User: The target is the hybrid cluster protein-associated redox disulfide domain from Eubacteriales, and the binder is an antibody Fv. Residues are numbered sequentially along each chain.

Target: MKKIDKHMTVTEILAVDPIIANILSGQGMNCLFCGAAVNETLEEACLVHGIEGERIDLLVAQINDFLGVPEGAEDTCI

Starting heavy and light chains: VH: QVQLQQSGSEMARPGASVKLPCKASGDSFDSSLLHWVKQRHGHGPEWIGNIVPGPGFTNYAEKFKNKVTLTVDRSSRTVYMHLSRLTSEDSAVYYCTRNGNYPGLEYWGQGTSLTVSS VL: DILMTQTPLSLPVSLGDQASISCRSSQNLLESNGNSYLEWYLQRPGQSPKLLIYKASNRASGVPDRFSGSGSGTDFTLKISRVEAEDLGIYYCFQNSYGPFTFGGGTKLEIK

Modelled complex:
């Protein structure tokens, strides 16, 4: 399982799993709808949207926890 | 065709909890971004939070963070909004809504009218 | 939180009139990709809100061309070139760039 970190570009992160675009759009980072290549890092995008410090680390941890879930698992615990 | 089906009316007493369903039809349930909106009678809408149903990833407005929990039943394609510690201030219409192929909340449920009274 | 201020609060019109509704955000909504994620909704009595405009100026599917949106950054306008009876109701602007996402207070379009 490939994990993400805050220093990866948004483009690199979306290549890991396209569903991450929906997760980011839920924060206001409208990545699904921009249509252009994004070279900013996740940390940079978060800062623009007022997400910084441990909130970035929490977001990354939550995404990586999702990516570590086995294939086909029911997502009923949230 | 995306459709969001909600219950019409719910009643509850102060201090209780309630669980409001939003059943989605159409493609892409797991990867959709589904929002909840509160509207008190005579007032404008207020964004509560959202969920991506597949991963169960949620965001909440701060004022609702200790009031609302969003959960998903993927097998029934239903998102639930749990409201706890109900007061009369929670009496409102609650909408579930989501985007289509562009930004903007193109699809809306018909709303659930919640009445909290003693 | 971003405050969305709409003017006027009430807009009395005759059918066939032009109408113009303003929305101002307390922060700049222009993103690095050049878009302002500002939306307009119409809510008729007893109905769910209906999306009219997304990204400040794009009409949603099925929305008549008498509706047009404009603006960027902090100041946005919805125009209706010839008001019809089905256009009556309350109009809301909405931003979804910066959490928590916020609606304006509304503008009621009503008959004189």
């Amino acid at each position: 399982m490939k994990k993400i970190d805050k220093h990866m570009t948004v483009t690199e992160i979306l290549a890991v799993d396209p569903i991450i675009a929906n997760i980011l759009s839920g924060q206001g980072m409208n990545c699904l709808f921009c249509g252009a290549a994004v070279n900013e890092t996740l940390e940079e995008a978060c800062l623009v949207h007022g997400i910084e410090g441990e909130r970035i680390d929490l977001l990354v941890a939550q995404i990586n926890d999702f990516l570590g879930v086995p294939e086909g698992a029911e997502d009923t615990c949230i | 065709q995306v459709q969001l089906q909600q219950s019409g009316s719910e009643m509850a007493r102060p201090g209780a909890s309630v669980k409001l369903p939003c059943k989605a039809s159409g493609d892409s349930f797991d990867s959709s971004l589904l929002h909840w909106v509160k509207q008190r009678h005579g007032h404008g809408p207020e964004w509560i939070g959202n969920i991506v149903p597949g991963p169960g990833f949620t965001n909440y407005a701060e004022k609702f963070k200790n009031k609302v929990t969003l959960t998903v039943d993927r097998s029934s394609r239903t998102v639930y909004m749990h409201l706890s510690r109900l007061t009369s201030e929670d009496s409102a219409v609650y909408y579930c809504t989501r985007n289509g192929n562009y930004p903007g909340l193109e699809y809306w449920g018909q709303g659930t009218s919640l009445t909290v009274s003693s | 939180d971003i405050l969305m201020t709409q003017t006027p609060l009430s807009l009395p019109v005759s059918l066939g009139d032009q109408a113009s509704i303003s929305c101002r955000s307390s922060q700049n909504l222009l993103e690095s990709n050049g878009n302002s994620y500002l939306e307009w909704y119409l809510q008729r009595p007893g109905q769910s809100p209906k999306l009219l405009i997304y990204k400040a100026s794009n009409r949603a599917s099925g929305v008549p061309d008498r509706f047009s949106g404009s603006g960027s950054g902090t100041d946005f306008t919805l125009k209706i070139s010839r008001v019809e009876a089905e256009d009556l109701g309350i109009y809301y602007c909405f931003q979804n760039s910066y959490g928590p996402f916020t609606f304006g207070g509304g503008t009621k379009l009503e008959i004189k």

How does this design sit on the target?

Reply: One caution first: the structures and binding effects discussed here all come from computation, not from measurement. In the model, the antibody covers a mostly helical face. Heavy V52, P55 and F57 pack over a greasy patch that includes the target's I19 and I23, while the side chains of heavy N50 and N59 hydrogen-bond to the backbone of the target's G26. The light chain gathers around the target's N30: E31 hydrogen-bonds to it, Y37 packs on it, and N96 bonds to it through its own backbone. Light F101 packs on the target's Q27 and G28.

User: Take heavy S31L + P55L with light E31F. S31 packs on the target's I19 and its backbone hydrogen-bonds to N22; P55 packs on I19, I23 and F66; light E31 bonds to N30. Would this mutant hurt how the binder sticks to the target?

Reply: Yes, it's predicted to hurt, and by a large margin, so the start remains the running best. The model can't place this mutant reliably, which leaves no new contacts to read. Phenylalanine can't replace the hydrogen bond of light E31, which may contribute, but with three mutations together none can be singled out.

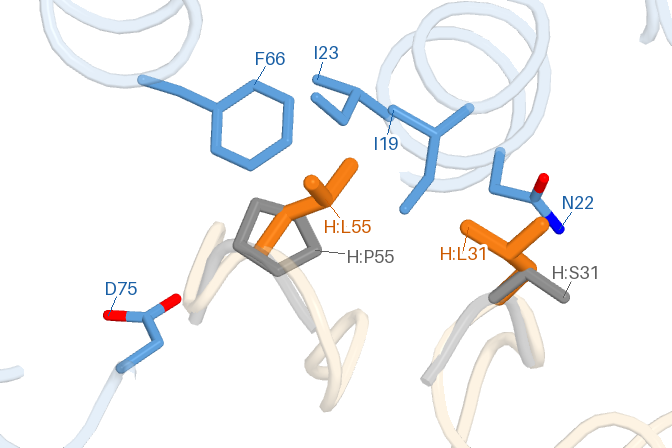
Heavy S31L and P55L laid onto the earlier design's pose, with old side chains in gray, new ones in orange and the target's I19, N22, I23, F66 and D75 in blue. Dashes in these pictures mark polar contacts in a single prediction; some don't hold up in repeat predictions, and the text doesn't count them.

User: Next, heavy D30N + V52I + N99H. V52 packs on the target's I19, N22 and I23, while D30 only grazes I19 and N99 only grazes F33. Does this mutant push the predicted affinity up or down?

Reply: Down, by a clear but not extreme predicted step. The running best is unchanged. Again the modelled pose is too uncertain to give contacts. Isoleucine is as greasy as valine but larger, so crowding at position 52 is one possibility; the other two mutations could equally be involved.

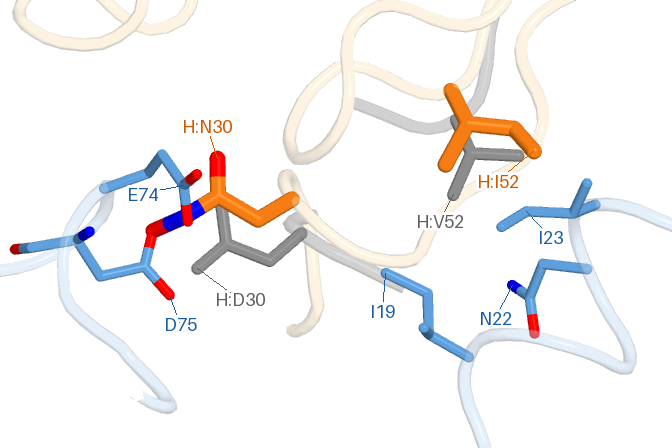
Heavy D30N and V52I near the target's I19, N22, I23, E74 and D75.

User: What about heavy V52Q + G54L? V52 has the packing just described, and G54 merely brushes the target's D75. Is binding lost with this mutant?

Reply: Yes, predicted binding declines steeply, and the start stays in place. No trustworthy pose comes with it. Glutamine is polar, so it probably suits the greasy surroundings of I19 and I23 poorly, although G54L arrived at the same time and may share the blame.

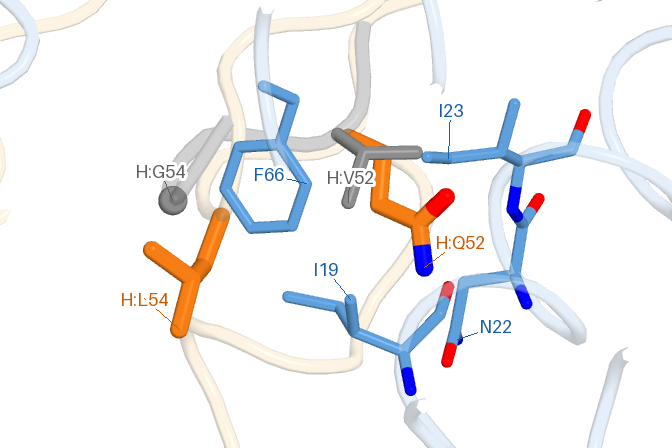
Heavy V52Q and G54L laid onto the earlier design's pose, near the target's I19, N22, I23 and F66.

User: Now heavy N50T with light Y37S. The N50 side chain hydrogen-bonds to the backbone of the target's G26, and light Y37 packs on N30. Does the mutant raise, lower or preserve binding?

Reply: It lowers it, by a large predicted amount, so neither mutation is kept. The new contacts can't be read with confidence. Serine has no aromatic ring to lay against N30, which is a likely weakness, but the pair doesn't show how much of the loss comes from N50T.

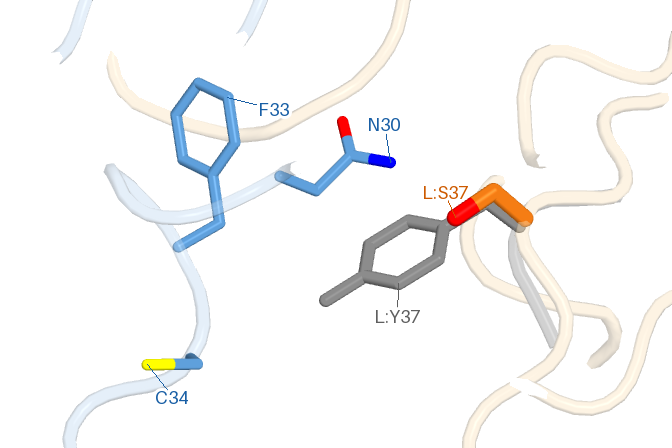
Light Y37S laid onto the earlier design's pose, near the target's N30, F33 and C34.

User: Consider heavy S31Y + N99T with light S97N. S31 touches the target's I19 and N22 as before, N99 grazes F33, and the backbone of light S97 hydrogen-bonds to H49. Would that hurt how this binder sticks?

Reply: Yes, it's predicted to hurt badly, and the running best doesn't move. The model finds no dependable arrangement for the mutant. Tyrosine is far bulkier than serine and may not fit beside I19, but that is only one candidate among three mutations.

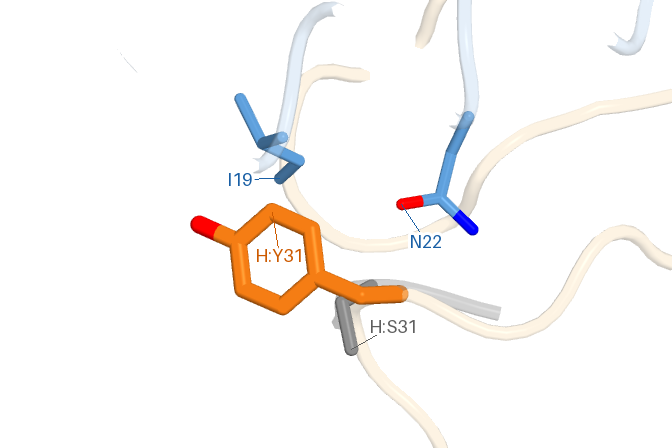
Heavy S31Y laid onto the earlier design's pose, near the target's I19 and N22.

User: Heavy S32G is a single mutation, and S32 has only marginal contact with the target's N22. Does it push affinity up or down?

Reply: Down, and strongly, according to the prediction. S32 therefore stays. Because the mutation stands alone, the predicted loss belongs to it, yet the contacts don't explain it: S32 hardly meets the target, and the mutant's own pose is unreliable.

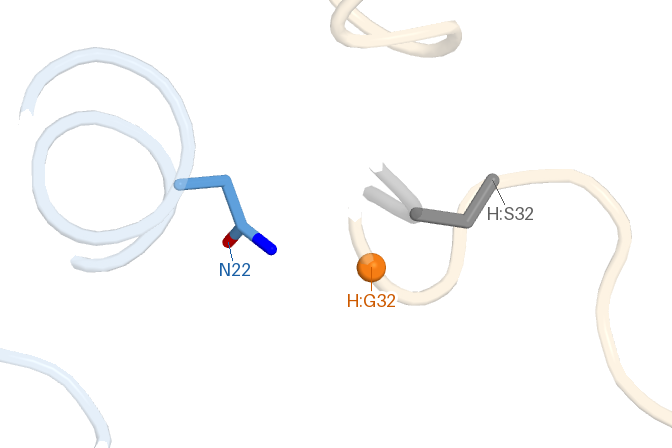
Heavy S32G laid onto the earlier design's pose, near the target's N22.

User: Heavy P55L returns, this time with P103G. P55 packs on the target's I19, I23 and F66, and P103 packs on F33. Is binding lost?

Reply: Yes, a large decline is predicted, and the start is still the running best. No firm contacts emerge for either new residue. P55L has now featured in two losing mutants, but never alone. Leucine is greasy too, so loss of greasy character wouldn't explain a problem at position 55.

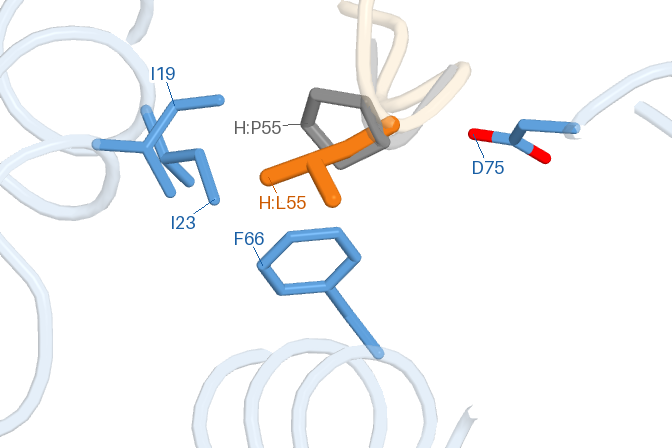
Heavy P55L laid onto the earlier design's pose, near the target's I19, I23, F66 and D75.

User: Try heavy N50P with light F101E. N50 bonds to the backbone of the target's G26, and light F101 packs on Q27 and G28. Does that raise, lower or preserve binding?

Reply: It lowers it, again by a large predicted margin, and both mutations are dropped. The model offers no clear pose. Proline's side chain can't make the hydrogen bond that asparagine made, a plausible part of the loss, though replacing aromatic F101 with a charged residue could matter as well.

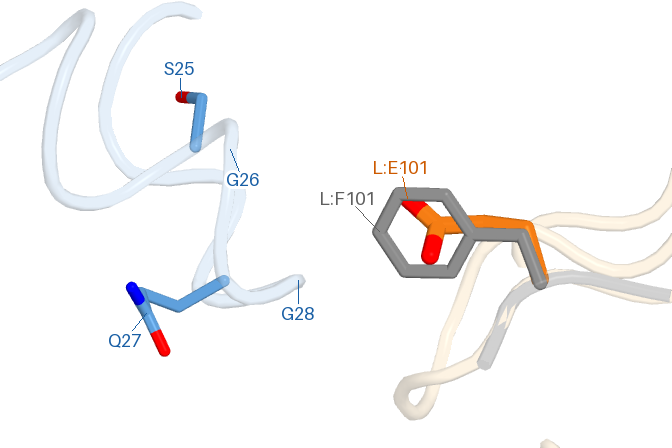
Light F101E laid onto the earlier design's pose, near the target's S25, G26, Q27 and G28.

User: Heavy S31L + L33N changes two neighbors in CDR-H1. S31 packs on the target's I19 and bonds through its backbone to N22, while L33 packs on S25 and G26. Would this hurt how the binder sticks?

Reply: No, likely no real effect, so the running best keeps S31 and L33. In the model, L31 packs on I19, N22 and F66, and the N33 side chain hydrogen-bonds to the backbone of N22 while packing on G26. In exchange, heavy V52 loses its packing on I19 and N22, and P55 loses I19 but gains Q62. Gains and losses probably cancel.

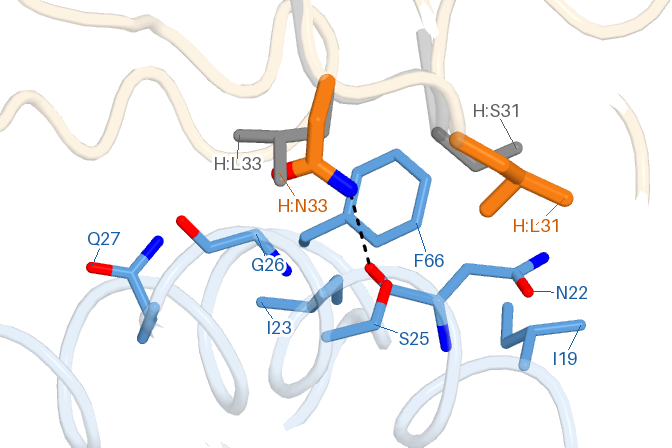
Heavy S31L and L33N, with the old binder laid onto the new pose, near the target's I19, N22, I23, S25, G26, Q27 and F66.

User: Two light-chain mutations next, Y37F + S97Y. Y37 packs on the target's N30, and the S97 backbone hydrogen-bonds to H49. Is affinity pushed up or down?

Reply: Up, by a clear predicted step, and this mutant becomes the running best. F37 still packs on N30, and Y97 now packs on C31 in place of the bond to H49. The whole pose shifts: heavy T58 gains a backbone bond to Q27, while heavy P103 leaves F33. The larger aromatic surface of Y97 probably helps, but the pair can't be separated.

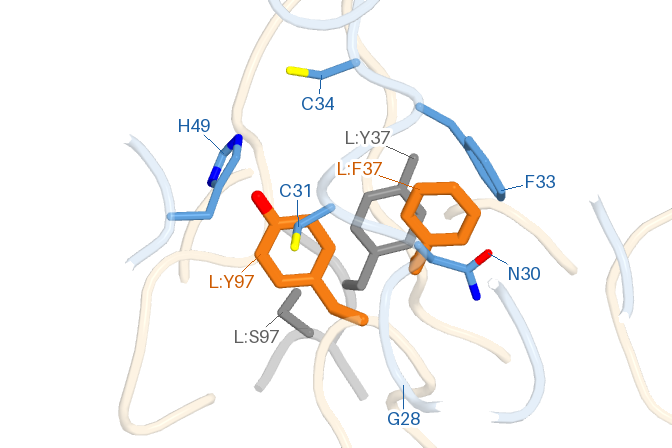
Light Y37F and S97Y near the target's G28, N30, C31, F33, C34 and H49.

User: On that design, take heavy D30T + N99D with light Y98I. D30 and N99 barely meet the target's I19 and N22, respectively. Light Y98 packs on C31, and its side chain hydrogen-bonds to the backbone of H49. Is binding lost?

Reply: No, it's gained, again by a clear predicted step, and all three mutations carry forward. I98 keeps the packing on C31 but gives up the bond to H49, while light Y97 gains a backbone-to-backbone bond with N30. T30 and D99 stay at the margins. These contacts don't show which mutation helps.

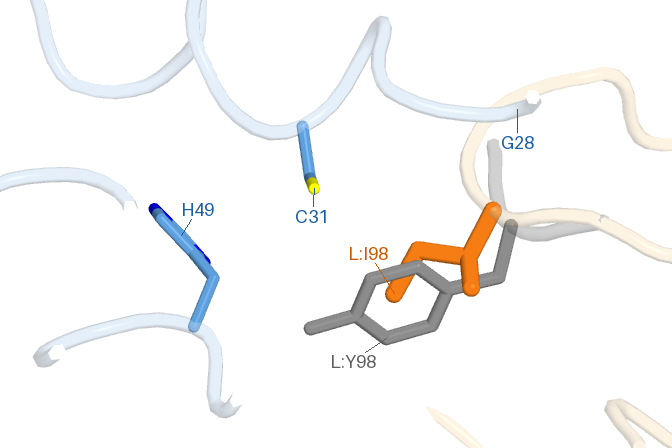
Light Y98I near the target's G28, C31 and H49.

User: Now heavy G54R with light S32Y + Y97W. G54 barely reaches the target's F66. The light S32 side chain bonds to the backbone of A36, and light Y97 packs on and backbone-bonds to N30 and C31. Does this raise, lower or preserve binding?

Reply: It lowers it, with a large predicted loss, so the running best stands. The new residues do find partners: R54 packs on F66 and forms a salt bridge with E74, Y32 packs on C34 and G35, and W97 adds C34 to its earlier contacts. But heavy S31 and V52 lose I19, and V52 also loses I23. The added contacts apparently don't repay that lost greasy packing.

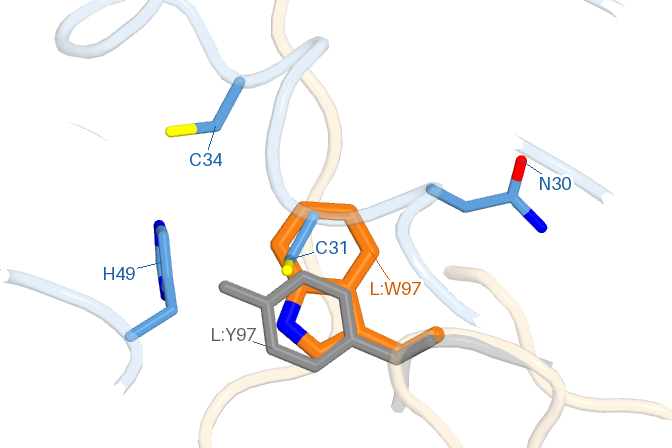
Light Y97W near the target's N30, C31, C34 and H49.

User: Light N96D is a single mutation. The N96 backbone hydrogen-bonds to the target's N30. Would N96D hurt how the binder sticks?

Reply: No, it should help, actually: a clear predicted gain, and the mutant becomes the running best. Since nothing else changed, the gain belongs to N96D. The same backbone bond to N30 remains, so the contacts don't reveal why the added negative charge helps.

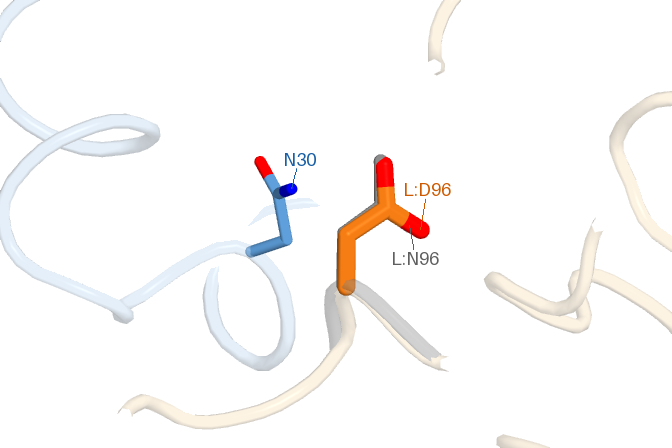
Light N96D near the target's N30.

User: Heavy S32L revisits a residue that barely touches the target's N22. Is affinity pushed up or down?

Reply: Neither direction, it seems, so the running best keeps S32. L32 also stays at the edge of N22, while the heavy N59 side chain gains a bond to the backbone of Q27. A residue with so little contact may simply tolerate the switch from polar to greasy, though the steep loss predicted for S32G in the starting design remains unexplained.

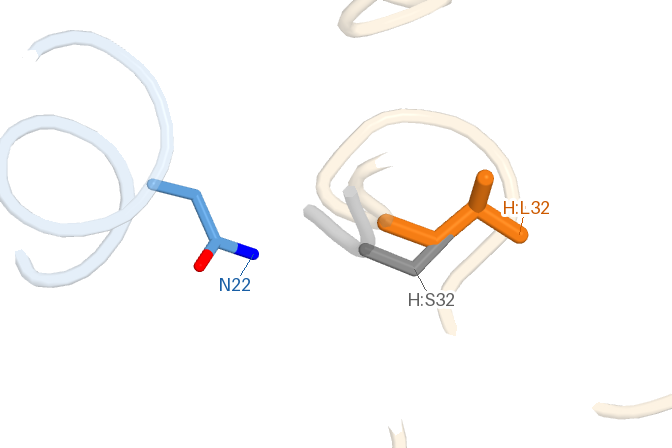
Heavy S32L near the target's N22.

User: Then heavy S32Y + N50H. S32 is as before, and N50 both packs on the target's G26 and bonds to its backbone. Is binding lost?

Reply: Yes, binding is predicted to decline steeply, and nothing is carried forward. The mutant's pose isn't dependable. Histidine is bulkier than asparagine, so it may fit poorly against G26, but S32Y could contribute too.

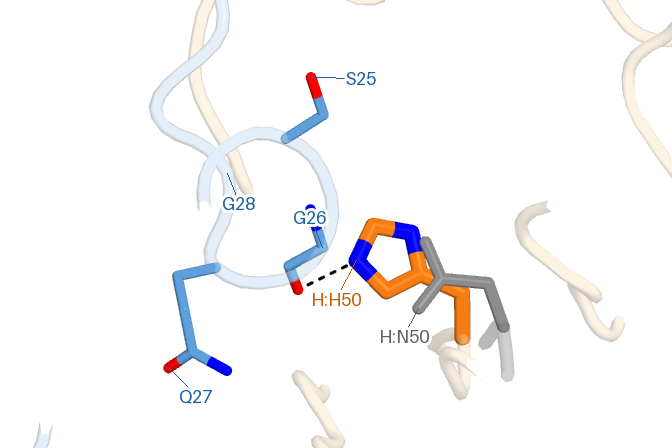
Heavy N50H near the target's S25, G26, Q27 and G28.

User: Finally, light D96E + G99Y. The D96 backbone bonds to the target's N30, and the G99 backbone bonds to the backbone of G28. Does this raise, lower or preserve binding?

Reply: It lowers it, by a large predicted amount, and the running best holds. No reliable contacts come from the model. Tyrosine puts a large side chain where glycine had none, which could disturb the close approach to G28; D96E can't be cleared, however.

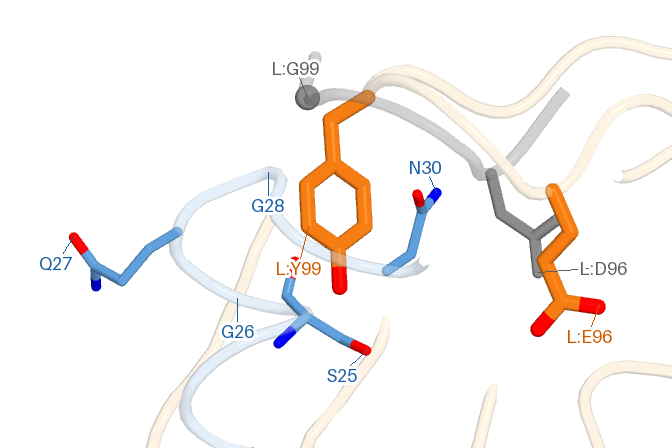
Light D96E and G99Y near the target's S25, G26, Q27, G28 and N30.

User: Which design is the overall best?

Reply: The one completed by light N96D. It carries heavy D30T + N99D and light Y37F + N96D + S97Y + Y98I, and is predicted to bind far better than the start, through an interface modelled with moderate confidence.

Final heavy and light chains: VH: QVQLQQSGSEMARPGASVKLPCKASGDSFTSSLLHWVKQRHGHGPEWIGNIVPGPGFTNYAEKFKNKVTLTVDRSSRTVYMHLSRLTSEDSAVYYCTRDGNYPGLEYWGQGTSLTVSS VL: DILMTQTPLSLPVSLGDQASISCRSSQNLLESNGNSFLEWYLQRPGQSPKLLIYKASNRASGVPDRFSGSGSGTDFTLKISRVEAEDLGIYYCFQDYIGPFTFGGGTKLEIK

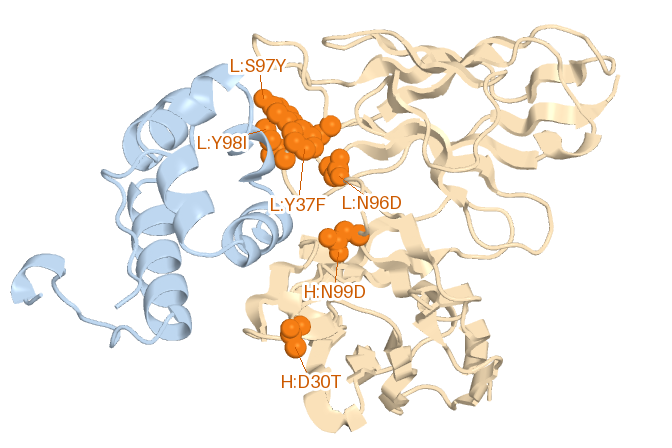
The whole final complex, with the target in pale blue, the binder in pale orange and the side chains that differ from the start as orange spheres.

User: What does this target want from a binder?

Reply: The predictions favor a compact, greasy heavy-chain surface over the target's I19, I23 and F66, supplied by V52, P55 and F57. Changes at 52 and 55 appear only in losing mutants, always in company, so keeping both is prudent rather than proven. Beside them, heavy N50 suits G26 with a small polar side chain that can hydrogen-bond; threonine, proline and histidine all feature in predicted losses, though never alone.

On the light chain, the predictions favor an aromatic residue at 37 against N30, tyrosine at 97 and a greasy isoleucine at 98 against C31, and aspartate at 96. Only the aspartate is supported by a mutation tested alone. Light F101 and G99 are best left as they are, since a charge at the first and bulk at the second each accompany large predicted losses.

Heavy S32 calls for care: leucine looks neutral and glycine harmful, without a clear reason. Above all, new contacts shouldn't be bought at the expense of the greasy core. The mutant with heavy G54R gains a salt bridge, yet loses packing on I19 and I23 and is predicted to bind far worse.